# Designing a minibinder for a cupin domain protein

The target was a quercetin 2,3-dioxygenase C-terminal cupin domain-containing protein from Alphaproteobacteria, or possibly one domain of it. Its binding site combined strand residues, including a tyrosine and a tryptophan, with polar and nonpolar side chains from helices and loops.

Target sequence: MAFQNKNLSVIAYANGFTLWHYSANETLATITANGYFNNVKTLMNIGDIIMINASDNTAIKKINITELNVTTVSLA

Starting binder, 69 residues long: HHHKRVVIHSIKPAKDGDDGLLLVKFEITDEDGESRDYAALVNYDANVVSDREARQLARRAARRIAAAV

Co-folded model of the target and the binder:
Amino acid sequence: MAFQNKNLSVIAYANGFTLWHYSANETLATITANGYFNNVKTLMNIGDIIMINASDNTAIKKINITELNVTTVSLA
Amino acid sequence: HHHKRVVIHSIKPAKDGDDGLLLVKFEITDEDGESRDYAALVNYDANVVSDREARQLARRAARRIAAAV
Repeated sequence: MAFQNKNLSVIAYANGFTLWHYSANETLATITANGYFNNVKTLMNIGDIIMINASDNTAIKKINITELNVTTVSLA
Repeated sequence: HHHKRVVIHSIKPAKDGDDGLLLVKFEITDEDGESRDYAALVNYDANVVSDREARQLARRAARRIAAAV
């Protein structure tokens, strides 16, 4: 299973910070896999927050961006 | 109705795919002069809707949000 545009939403935006929401019938492990959000790399910023409703869990993660991948990392 | 002022700051496309996706970032200024930042995602069918049409949909989405807030 793969990232789908229609599952992503913006909850809030201010001062260069975006709070994202993603909901899919996929496990949290799948959604938080390295590179899962690569298709939207150009839309995201390092330090953004994403709320995830997965099939098996709910999580809040921080967006990090490397040269190759968007990653979802633990807060603080 | 008083018109809230909408200023589009950017419209950015996501990476290519069957589904098109744009992020519109905008500012809404209310009648008291108070401004707030907003963003919205706009989905479109890239096989049916041109890039120019998709950008107009993004502008319409921003204005619809401004009417609701």

The structures and binding outcomes here all came from prediction, and none was measured.

The starting binder met the target with three strands. The first lay against the target's Asn39, Thr42 and Leu43, and the second reached its Asn5, Tyr13 and Leu43. The third covered its Leu8, Ser9, Val10, Tyr13 and Trp20. A script chose the swaps, making each candidate from the best design so far.

1. With D16N and G20V, modelled binding moved upward from the start. Binder Asp16 had made no steady contact, whereas Asn16 settled against target Asn39. Val20, like the glycine before it, only grazed target Asn5. Binder Ala14 also gained contact with target Val40, while binder Lys15 lost its backbone hydrogen bond to target Asn39. The added packing may have helped, though neither swap was tested alone. Both were kept.

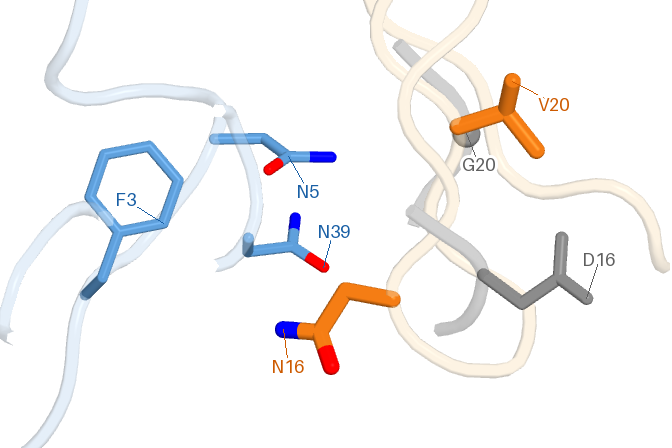
D16N and G20V beside target Phe3, Asn5 and Asn39, with old side chains in gray, new ones in orange and target residues in blue. Dashes in these pictures mark polar contacts in a single prediction; the description keeps to bonds found in a majority of the models.

2. The A14W and L21N variant was predicted to bind far less avidly than the best design so far. Binder Ala14 had rested on target Val40 and Leu43, and binder Leu21 on target Asn5 and Leu43. The variant could not be placed reliably. Tryptophan may have crowded this nonpolar patch, or asparagine may have been too polar for it.

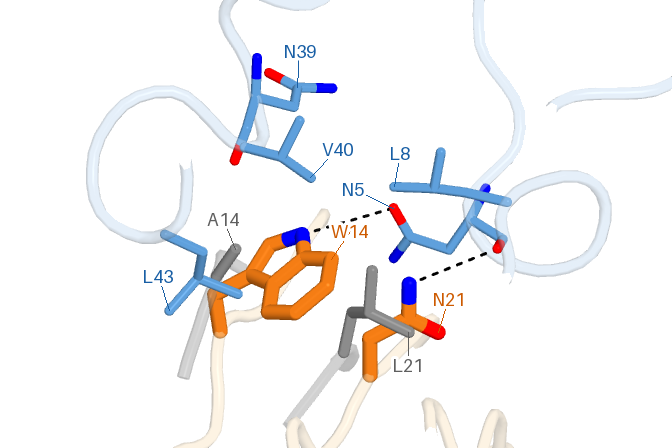
A14W and L21N with target Asn5, Leu8, Asn39, Val40 and Leu43.

3. Carrying K12W and N43Y, the computed complex appeared far less stable than the best design so far. Binder Lys12 had brushed target Thr42 and Leu43, and binder Asn43 had hydrogen-bonded to target Asn5. Either large aromatic ring might have been hard to accommodate, but no trustworthy arrangement emerged to show which.

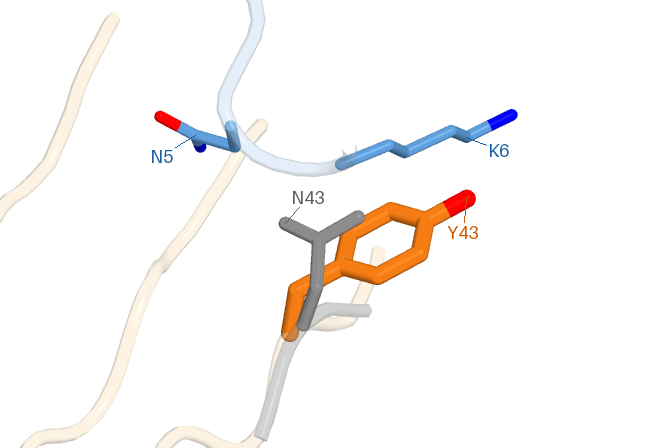
N43Y with target Asn5 and Lys6.

4. After K12W and D37V, predicted binding fell far below the best design so far. Binder Asp37 had lain against target Tyr13, and the variant's placement was uncertain. Valine may have removed useful polarity. Since K12W also appeared in the previous candidate, the tryptophan was an equally reasonable suspect.

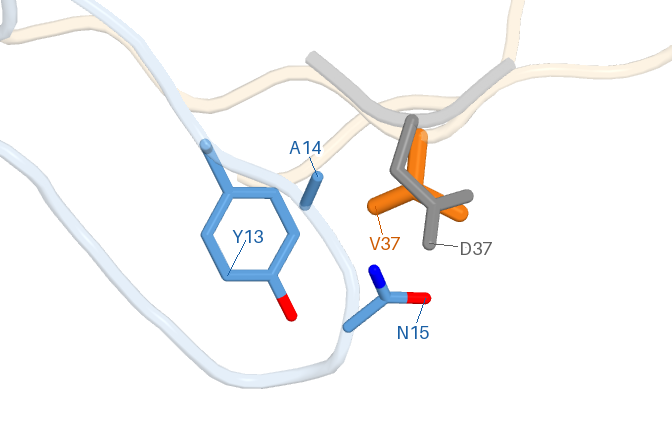
D37V, laid onto the earlier design's pose, with target Tyr13, Ala14 and Asn15.

5. The K25F and A39Y variant was expected to bind much less avidly than the best design so far. Binder Lys25 and Ala39 had both leaned on target Tyr13. Aromatic rings can stack with tyrosine, but they need room, which may have been lacking here. The prediction offered no dependable complex.

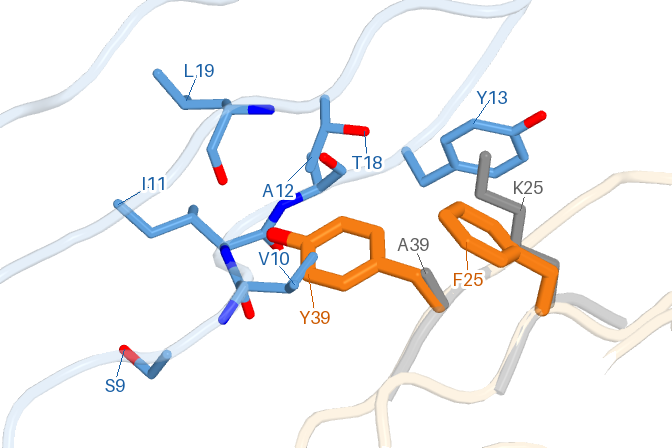
A39Y and K25F, laid onto the earlier design's pose, with target residues including Val10, Tyr13 and Thr18.

6. With P13L and N43I, the modelled complex appeared more stable than the best design so far. Binder Pro13 had only skimmed target Thr42 and Leu43, while Leu13 made a backbone hydrogen bond to that threonine. Binder Ile43 traded the asparagine's hydrogen bond to target Asn5 for packing against target Asn5 and Lys6, a reminder that polar residues also offer carbon atoms to pack on. Elsewhere, binder His9 gained packing and a hydrogen bond with target Tyr13, and binder Lys25 bonded to target Thr18. Both new residues suit strands better than the old ones, which may have helped. Both were carried forward.

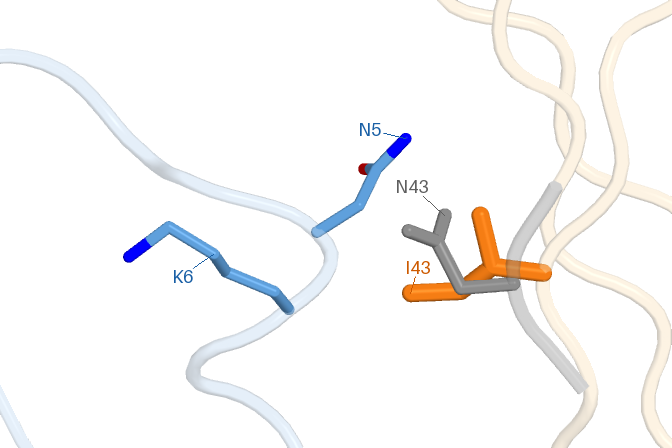
N43I with target Asn5 and Lys6.

7. Per the model, A61E moved binding upward from the best design so far. Neither alanine nor glutamate at this position in the binder's helix made steady contact with the target, and binder Leu41 lost its packing on target Ser9. The contacts did not explain the gain. The swap was kept.

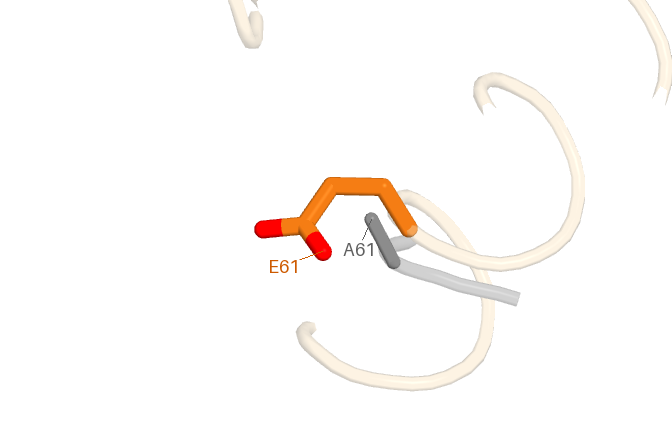
A61E, with no target residue close enough to draw.

8. The D19H and K25W variant was predicted to bind far less avidly than the best design so far. Binder Asp19 had hydrogen-bonded to target Asn5, while binder Lys25 had packed against target Tyr13 and bonded to target Thr18. No reliable structure of the complex resulted. Lysine pairs a flexible carbon chain with a polar tip, a combination that tryptophan here and phenylalanine earlier may have failed to replace, though each came with another swap.

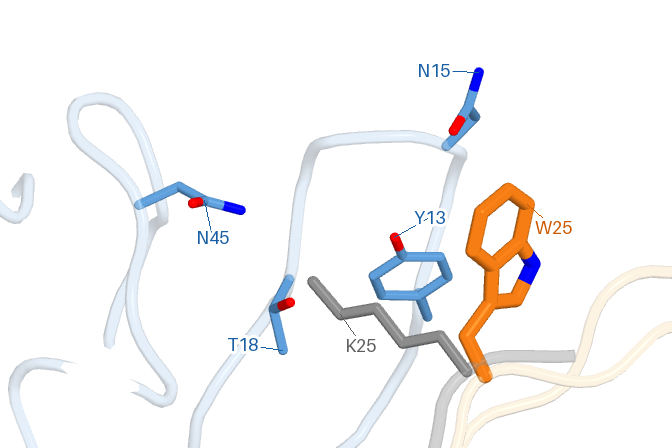
K25W with target Tyr13, Asn15, Thr18 and Asn45.

9. Carrying L41V alone, the computed complex looked much less stable than the best design so far. Binder Leu41, on the third strand, had sat against target Leu8, and with valine the binder found no convincing position. Valine is also nonpolar but is shorter and branches nearer the backbone, suggesting that leucine's reach or shape mattered.

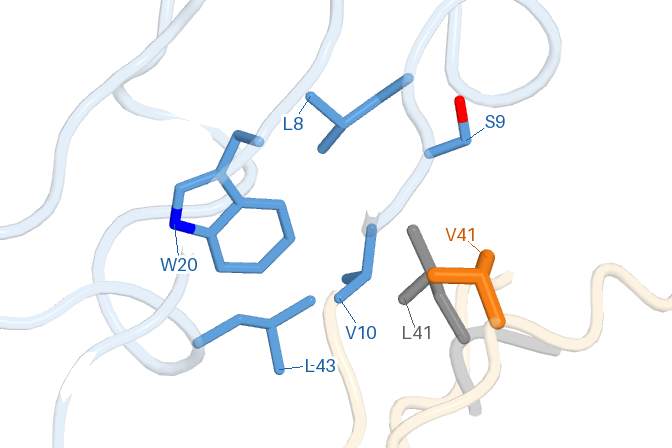
L41V with target Leu8, Ser9, Val10, Trp20 and Leu43.

10. After A39R and L41N, modelled binding dropped far below the best design so far. Binder Ala39 had touched target Tyr13 and binder Leu41 target Leu8, but their replacements could not be located with confidence. A long charged residue and a polar amide probably suited these packing sites poorly. The previous candidate suggested that losing Leu41 could have been enough.

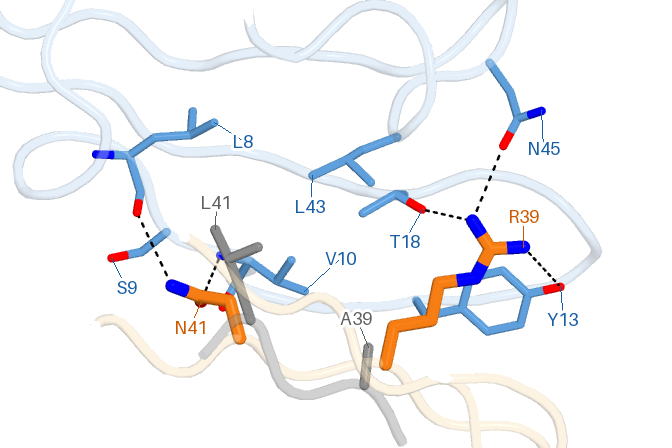
L41N and A39R with target residues including Leu8, Val10, Tyr13 and Thr18.

11. The K15Y and L22S variant was expected to bind more avidly than the best design so far. Binder Lys15 no longer had a steady partner, and Tyr15 just grazed target Asn39. Binder position 22 made no lasting target contact as either leucine or serine. So small a change in contacts left the gain unexplained. Both swaps were retained.

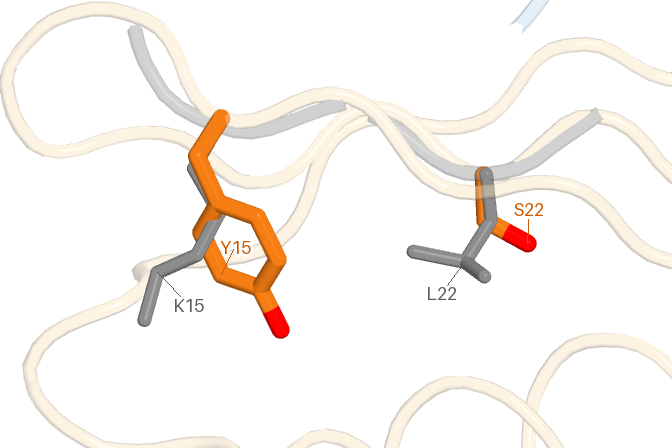
K15Y and L22S, with no target residue near enough to show.

12. With L13A, the predicted complex appeared less stable than the best design so far. Alanine preserved the backbone hydrogen bond to target Thr42, but binder Leu21 lost contact with target Leu43. The larger side chain at binder position 13 may therefore have supported nearby packing indirectly. Leucine stayed.

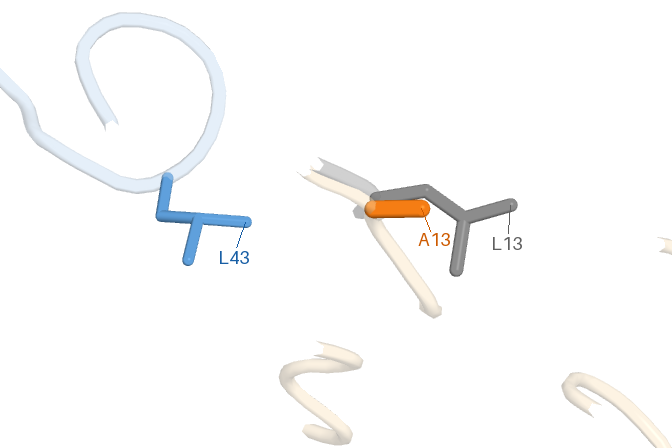
L13A with target Leu43.

13. Following D19K and A39I, computed binding moved sharply downward from the best design so far. Where binder Asp19 had hydrogen-bonded to target Asn5, lysine hardly reached it. Binder Ile39 kept the alanine's contact with target Tyr13 and added target Val10, Ala12 and Thr18. Binder Leu41 also gained target Val10, while binder Ile43 lost target Lys6. The missing bond or reversed charge may have outweighed the added packing, or the isoleucine may have crowded the site.

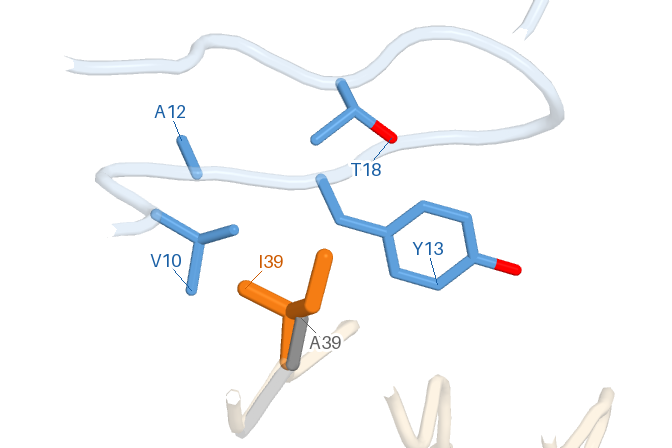
A39I with target Val10, Ala12, Tyr13 and Thr18.

14. The L23F and Y38V variant was predicted to bind far less avidly than the best design so far. Binder Phe23 retained the leucine's contacts with target Trp20 and Leu43 and extended to target Val10 and Thr18, but binder Lys25 lost its hydrogen bond to that threonine. Binder position 38 only brushed target Tyr13 before and after. The new ring may have displaced the bond, or removing Tyr38 may have unsettled the binder's fold.

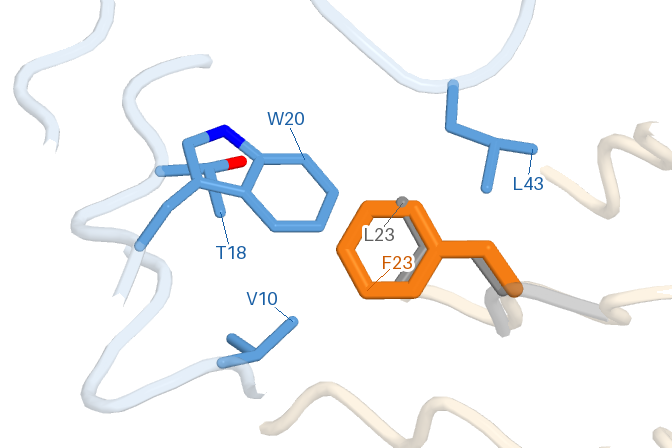
L23F with target Val10, Thr18, Trp20 and Leu43.

15. Carrying V6L and D19E, the modelled complex appeared about as stable as the best design so far. Binder position 6 had no steady target contact either way. Binder Glu19 preserved the hydrogen bond to target Asn5, and binder Leu21 gained contact with target Val40. Alongside the histidine and lysine variants, this hinted that binder position 19 preferred an acidic residue. Neither swap was kept.

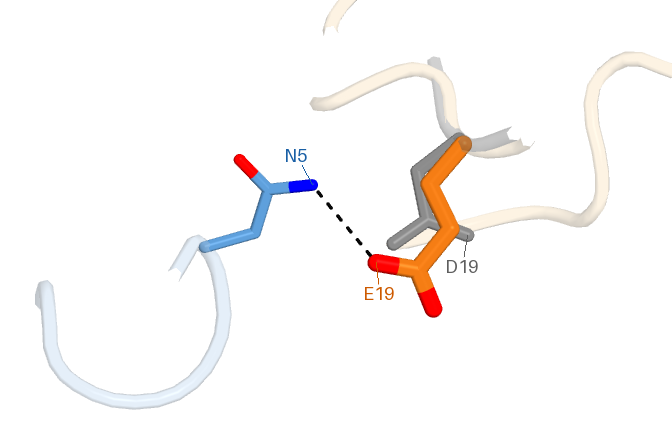
D19E with target Asn5.

16. After H3N and Q56A, predicted binding stayed roughly level with the best design so far. These binder positions, in a loop and the helix respectively, made no steady target contact before or after, which fitted the lack of change. Neither swap was adopted.

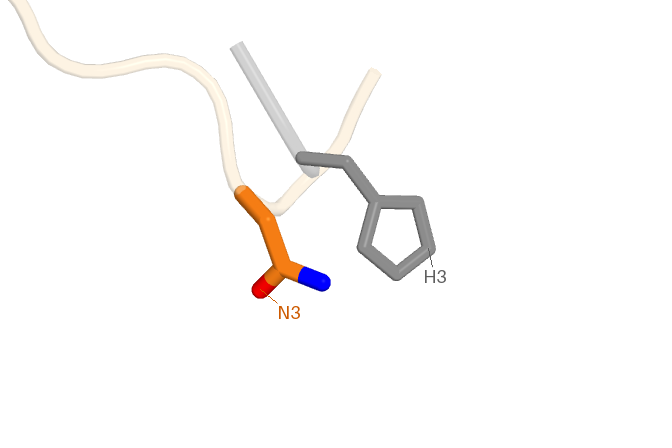
H3N, with no target residue close enough to draw.

The overall best was candidate 11, which carried P13L, K15Y, D16N, G20V, L22S, N43I and A61E. It was predicted to bind far better than the starting design, and its interface was modelled with confidence.

Final sequence: HHHKRVVIHSIKLAYNGDDVLSLVKFEITDEDGESRDYAALVIYDANVVSDREARQLARREARRIAAAV

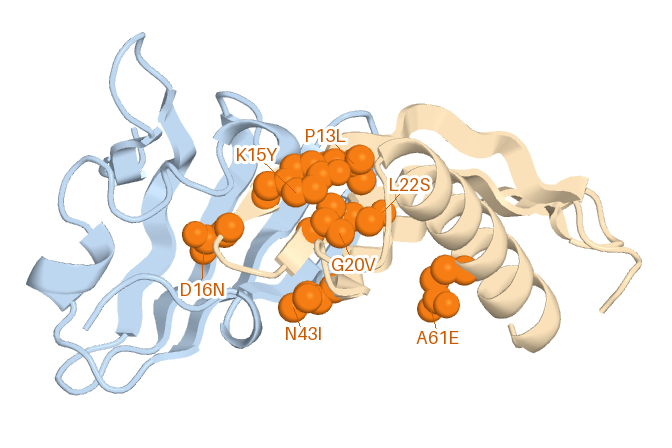
The whole final complex, with the target in pale blue, the binder in pale orange and side chains that differ from the start as orange spheres.

The predictions favored a binder with a closely fitted nonpolar surface. Binder Ala14, Leu21 and Leu23 gathered around target Leu43, with Leu23 also meeting target Trp20. The clearest evidence came from single swaps: binder position 41 did much better with leucine than valine against target Leu8, and position 13 did better with leucine than alanine beside target Thr42.

Polar contacts accompanied that packing. Around target Asn5, the favored binder had an acidic residue at 19, a nonpolar Ile43, and Asn16 hydrogen-bonding to both target Asn5 and Asn39. Around target Tyr13 it had a small Ala39 and a hydrogen-bonding His9, together with Lys25 bonding to target Thr18 and Asp37 to the backbone of target Asn15.

The predictions disfavored candidates with aromatic rings at binder positions 12, 14, 23, 25 or 43, larger residues at 39, asparagine at 21 or 41, valine at 37 or 38, or histidine or lysine at 19. Those swaps came in pairs, so each warning remained tentative. Overall, predicted binding favored keeping the leucine contacts and the surrounding hydrogen bonds over adding bulk to touch more of the target.